Client: One arginine on the target, a response regulator receiver domain-containing protein from Desulfonauticus, meets the minibinder through a salt bridge, side-chain packing and a hydrogen bond to the binder's backbone. What does the site around it need?

The target sequence is: MIISTILIVDDEKDYLSALAERLELRGYLCLKSINGEQAIKIIKEKKPDLVLLDLKMPGISGIEVLKWIYENHPNLPVFIITGHGSTKEKELCLELGAKEYLNKPVDFQKLLQKIRELE

The starting binder is: NDDDKPLTEEEKKDFAIFERIFEKVMGSEESARRFVELSVGLFPPRVMRRVLRKHEMPGLLELLEELIAAQ

Predicted complex (target, then binder):
């Protein structure tokens, strides 16, 4: 599989921008969303190759977004990136098809390695 | 010593990204601390140190060193 377009979903605007810019230096096209509702719209319209998804957001949660992806776009890889996850939340995310579960703060080189493992 | 070495060309790009965003948040202690916390691991430590030193932020430098030590 070739990863060209990455959707990043996180309500922390400055972190979202920083992560996107670092990935863009590595040749990816980054789409950005600050909430789950916008993320679903972008997935439908732009069809990214990978989603980086925060769990704790206002409005619909990252788990709700992951469940929607699982049901509607089962072949779309999702990496969970979260600051406060329980063991139960991790197990649920993996059951709902998450390819990776990464804790914040995220090691950028580890993230790149995980992306390359998809390719 | 990491702090004495010139930045690589890649690190200069990281410096520009980190500094630009840091300058937007540095007026709020809460926002600046949060950005430093989230950025650990995303940017090289020596890049973060240089930006925080340039902007004379000793409290944030102390936070950064605590976060690095906790990893």
């Amino acid at each position: 599989m070739i990863i060209s377009t990455i959707l990043i979903v996180d309500d922390e605007k400055d972190y979202l921008s920083a992560l996107a810019e670092r990935l863009e230096l590595r040749g990816y096209l980054c789409l950005k969303s600050i909430n789950g509702e916008q993320a679903i719209k972008i997935i439908k319209e732009k069809k990214p190759d990978l989603v980086l998804l925060d769990l704790k957001m206002p409005g619909i949660s990252g788990i709700e977004v992951l469940k929607w992806i699982y049901e509607n776009h089962p072949n779309l890889p999702v990496f969970i990136i979260t600051g406060h996850g329980s063991t139960k939340e991790k197990e649920l995310c993996l059951e709902l098809g998450a390819k990776e579960y990464l804790n914040k703060p995220v090691d950028f080189q580890k993230l790149l390695q995980k992306i390359r493992e998809l390719e | 010593n990491d702090d004495d070495k010139p930045l690589t060309e890649e690190e200069k790009k990281d410096f520009a990204i980190f500094e630009r965003i840091f300058e937007k948040v540095m007026g709020s202690e809460e926002s600046a601390r949060r950005f430093v916390e989230l950025s650990v691991g995303l940017f090289p430590p020596r890049v973060m140190r240089r930006v925080l030193r340039k902007h004379e932020m000793p409290g944030l430098l102390e936070l950064l060193e605590e976060l690095i030590a906790a990893q």

Consultant: That is Arg22, on a target helix that the binder covers with two helices and a loop. All structures and effects here come from computation, with no experimental measurement.

Client: What happens with the binder mutations I17F and F43M together?

Consultant: Predicted binding is much weaker than for the start. Binder Ile17, in helix 1, lies against target Glu21 and Leu25, and loop residue Phe43 against target Ala18 and Arg22. The variant has no reliable pose, so the added bulk at 17 and the lost ring at 43 both remain suspects.

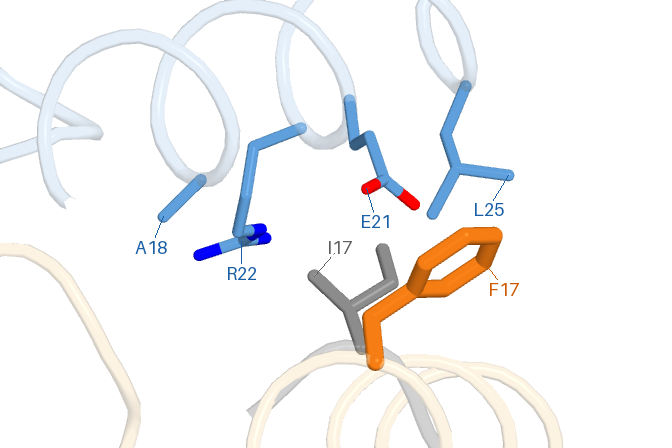
I17F overlaid on the earlier pose, with the old side chain gray, the new one orange, and target Ala18, Glu21, Arg22 and Leu25 blue. Each close-up shows one of several predicted models, with close polar atoms joined by dashes; the discussion ignores those that don't recur across predictions.

Client: And D14Q in the binder?

Consultant: It is strongly disfavored by the calculation. Binder Asp14, in helix 1, forms a salt bridge with target Arg22. Glutamine removes the charge, but without a dependable model of the complex, the cause is uncertain.

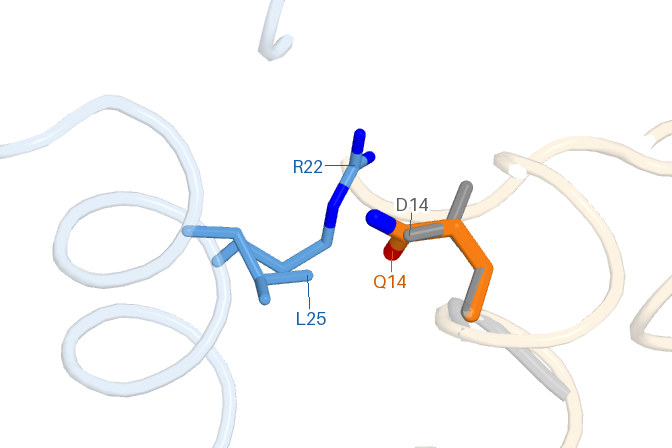
D14Q overlaid on the earlier pose, near target Arg22 and Leu25.

Client: What about L42F?

Consultant: It scores far below the start. Binder Leu42, in the loop, nestles among target Tyr15, Ala18, Leu19, Arg22 and Phe108, while its backbone hydrogen-bonds to Arg22 and Val106. The variant cannot be placed with confidence, perhaps because a rigid ring overfills that space.

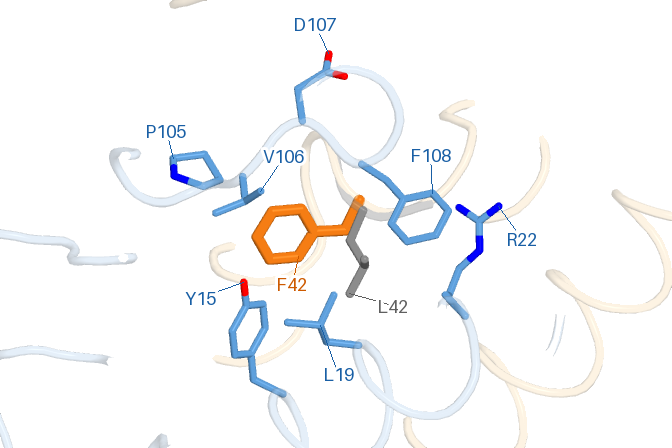
L42F overlaid on the earlier pose, among target Tyr15, Leu19, Arg22 and Phe108.

Client: How does K13A fare?

Consultant: Predicted binding is essentially unchanged, so the start remains the running best. Alanine in helix 1 still touches target Leu25, suggesting that lysine's length and charge add little. Binder Val25 also loses its packing against target Asp14, at no evident cost.

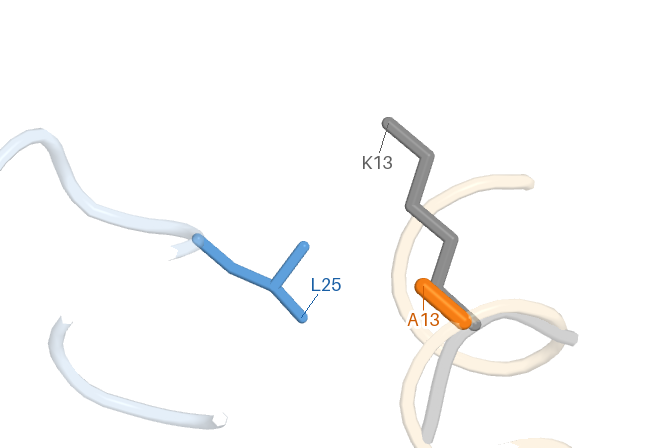
K13A beside target Leu25.

Client: What does S39T do?

Consultant: The modelled interaction gets stronger, and this variant becomes the running best. Binder Ser39, in helix 2, has no lasting target contact, whereas threonine grazes target Tyr15 and Ala18. Its extra methyl may fill a small gap, though the contact is light and binder Leu42 stops packing against target Arg22.

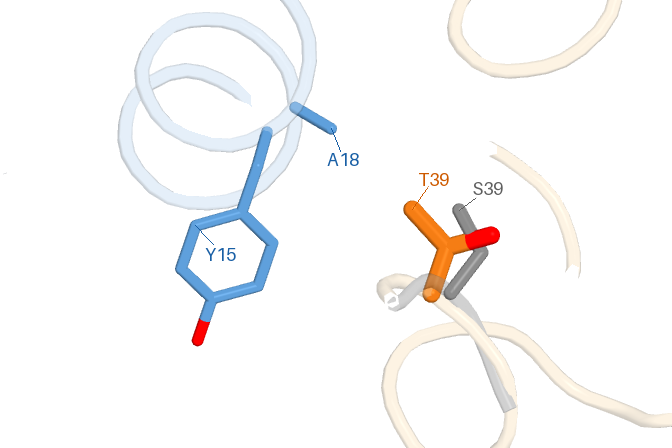
S39T near target Tyr15 and Ala18.

Client: With Thr39 carried forward, what about V25I?

Consultant: It scores about level with the running best and is not kept. Both valine and the larger isoleucine, in helix 1, only brush target Asp14.

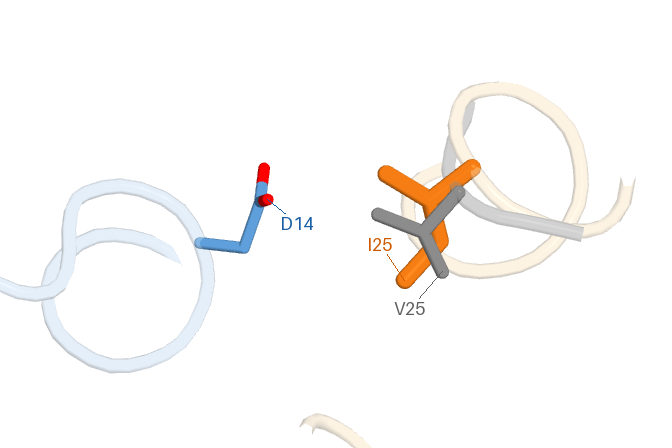
V25I near target Asp14.

Client: And F43L?

Consultant: Predicted binding is sharply reduced. Binder Phe43 spans target Ala18 and Arg22, but leucine reaches only Arg22. Binder Ile17 picks up contacts with both, without making up the loss. The broad, flat ring probably covers the small alanine and the arginine's long side chain better.

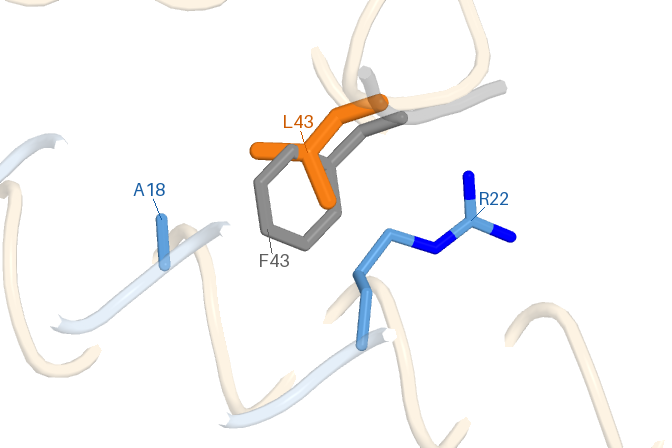
F43L beside target Ala18 and Arg22.

Client: What comes of I17V with F35Y?

Consultant: The pair is disfavored by the calculation. The shorter Val17 keeps target Glu21 but loses Leu25. In helix 2, binder Phe35 rests on target Asp14 and Ala18, which tyrosine, with its added hydroxyl, hardly reaches. Either loosening could be responsible.

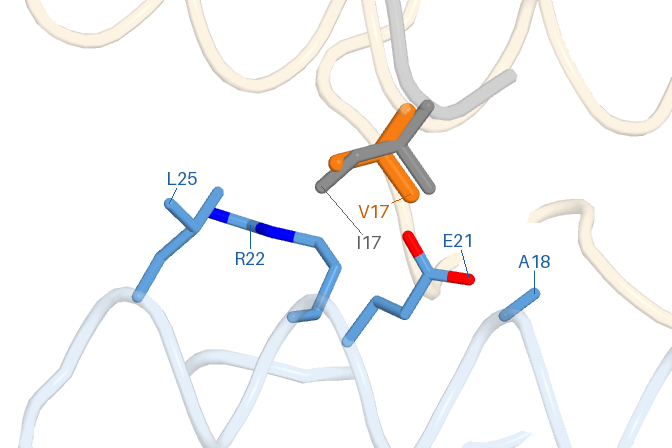
I17V near target Ala18, Glu21, Arg22 and Leu25.

Client: How about E10Q with F43W?

Consultant: The modelled interaction gets much weaker, and no trustworthy pose emerges. Binder Glu10, in helix 1, gives up the charge that pairs with target Arg26, while tryptophan may crowd the spot on target Ala18 and Arg22. Their effects cannot be separated.

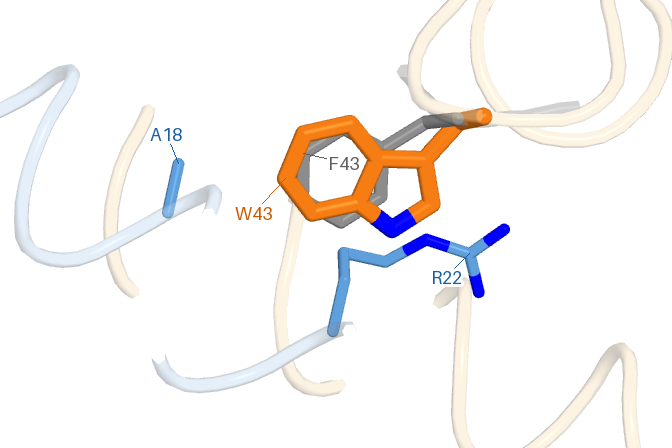
F43W beside target Ala18 and Arg22.

Client: And R34T with F35V?

Consultant: This variant scores far below the running best and has no convincing placement. In helix 2, threonine cannot reproduce binder Arg34's salt bridge to target Glu12, and valine offers target Asp14 and Ala18 much less surface than Phe35 does. Either or both could matter.

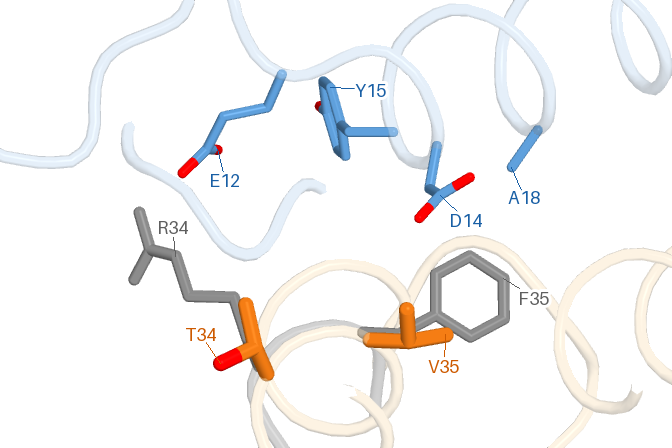
R34T and F35V near target Glu12, Asp14, Tyr15 and Ala18.

Client: What is the effect of I21K?

Consultant: Predicted binding is much weaker. Binder Ile21, in helix 1, sits against target Asp14, Ser17 and Ala18. Lysine loses Asp14 but gains a hydrogen bond to Ser17 and a salt bridge with target Glu21. Those gains may not repay the cost of drawing a charge out of water and giving up isoleucine's compact fit.

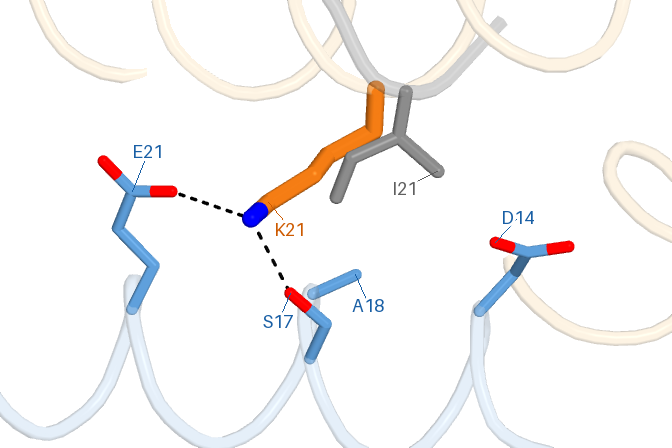
I21K among target Asp14, Ser17, Ala18 and Glu21.

Client: And E37Q?

Consultant: The calculation shows no real preference, so glutamate stays. Either side chain at this helix 2 position only skims target Pro105, and the charge seems to matter little.

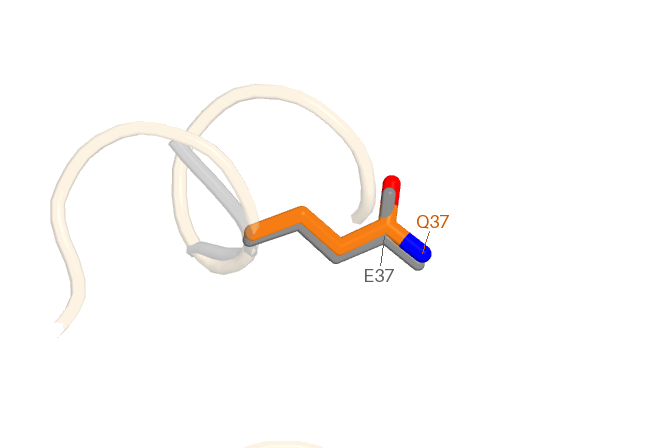
E37Q, with no target residue close enough to be drawn.

Client: Where does R20V land?

Consultant: It scores below the running best. Binder Arg20, in helix 1, pairs with target Glu21, while the short, neutral valine makes no persistent contact. The missing salt bridge is a likely cause, although binder Leu42 also loses its packing against target Tyr15.

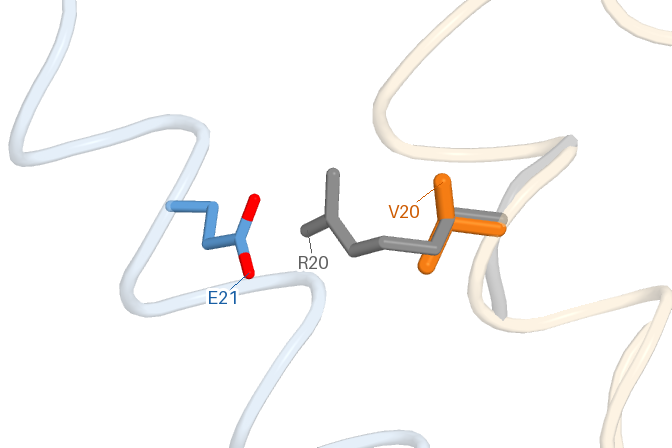
R20V near target Glu21.

Client: What does L42F do now that Thr39 is present?

Consultant: Again it is strongly disfavored by the calculation. Leucine here fits against target Tyr15, Ala18, Leu19 and Phe108, and phenylalanine yields no reliable complex. Shape appears to count as well as hydrophobicity.

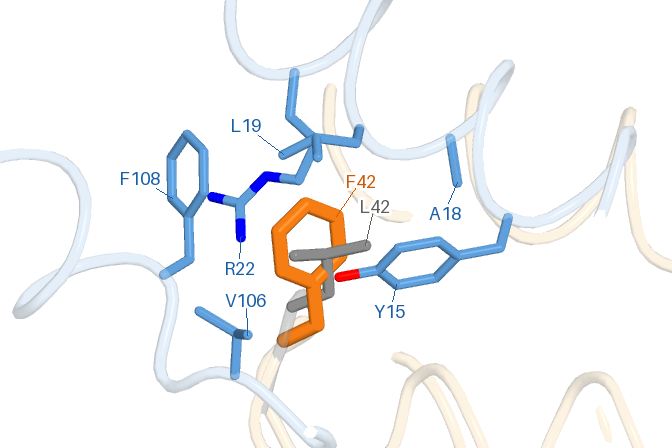
L42F among target Tyr15, Ala18, Leu19 and Phe108.

Client: What about combining D14Q and V25I?

Consultant: Predicted binding is improved, and both mutations join the running best. Binder Gln14 lies against target Arg22 without the former salt bridge, Ile25 still only brushes target Asp14, and Leu42 loses its packing against target Ala18. These contacts do not explain the gain. V25I alone is neutral, and D14Q alone does very poorly in a binder lacking Thr39, so the effect seems to depend on context and neither earns sole credit.

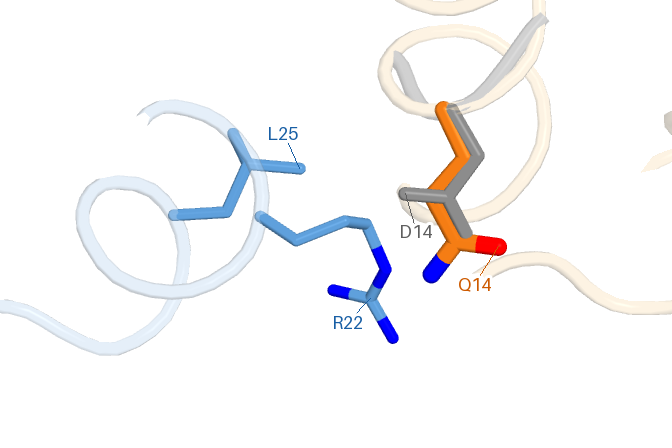
D14Q near target Arg22 and Leu25.

Client: From there, how does E10Q with E37I fare?

Consultant: The modelled interaction gets far weaker, leaving no dependable pose. Binder Glu10 bridges to target Arg26, whereas Glu37 scarcely meets target Pro105. Both variants containing E10Q do badly, which points to that bridge, but neither isolates it.

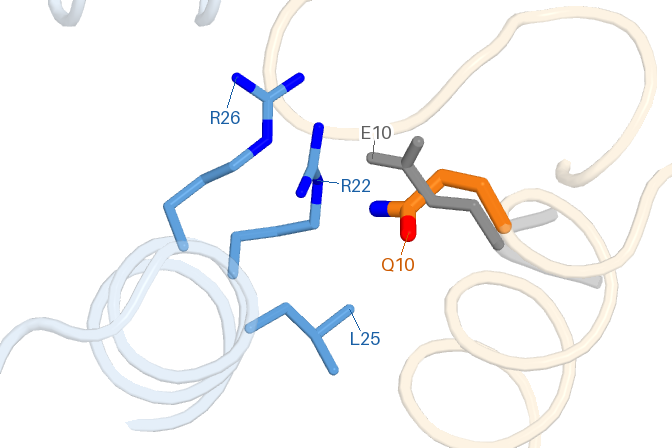
E10Q overlaid on the earlier pose, near target Arg22, Leu25 and Arg26.

Client: And I21A with L42F?

Consultant: Predicted binding is greatly reduced, and the binder's position is uncertain. Alanine removes most of the side chain covering target Asp14, Ser17 and Ala18, and phenylalanine replaces the leucine against target Tyr15, Leu19 and Phe108. Since L42F is very damaging alone, the share due to I21A is unknown.

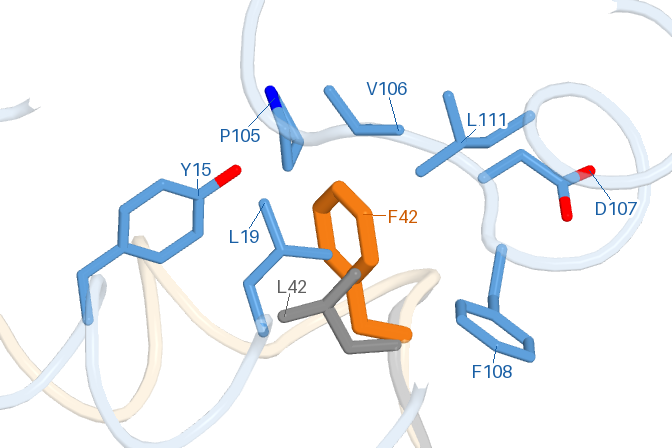
L42F overlaid on the earlier pose, near target Tyr15, Leu19, Val106 and Phe108.

Client: Which design is best overall?

Consultant: The one carrying S39T, D14Q and V25I, which scores far above the start and has a confidently predicted interface.

Its sequence is: NDDDKPLTEEEKKQFAIFERIFEKIMGSEESARRFVELTVGLFPPRVMRRVLRKHEMPGLLELLEELIAAQ

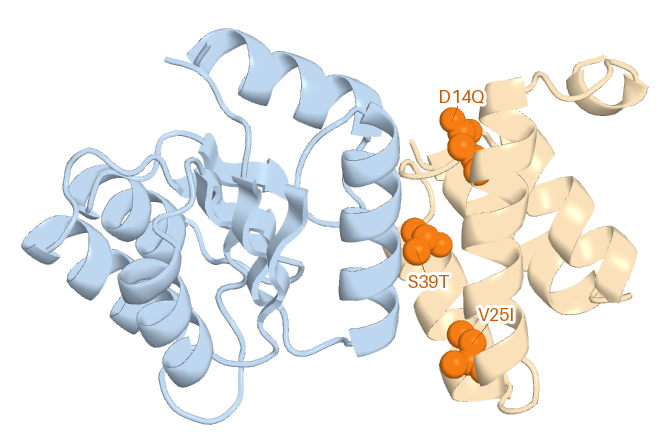
The final complex, with the target pale blue, the binder pale orange, and side chains that differ from the start as orange spheres.

Client: So what does this target want from a binder?

Consultant: The predictions favor a closely fitted hydrophobic center. That means leucine at binder position 42 against target Tyr15, Leu19 and Phe108, phenylalanine at 43 across target Ala18 and Arg22, and isoleucine at 21 over target Asp14, Ser17 and Ala18. The binder loop's backbone adds hydrogen bonds to target Arg22 and Phe108, and threonine is preferred to serine at 39. Binder Ile17 and Phe35 extend the packing, though the evidence for them comes only from paired mutations.

Around that center, they favor complementary charges: binder Arg20 with target Glu21 and, less certainly, binder Glu10 with target Arg26 and binder Arg34 with target Glu12. Glutamine at binder position 14 is favored only alongside Ile25 and Thr39, while positions 13, 25 and 37 tolerate the single mutations tried. The changes to avoid are phenylalanine at 42, losing the ring at 43, lysine at 21 and a short, uncharged side chain at 20.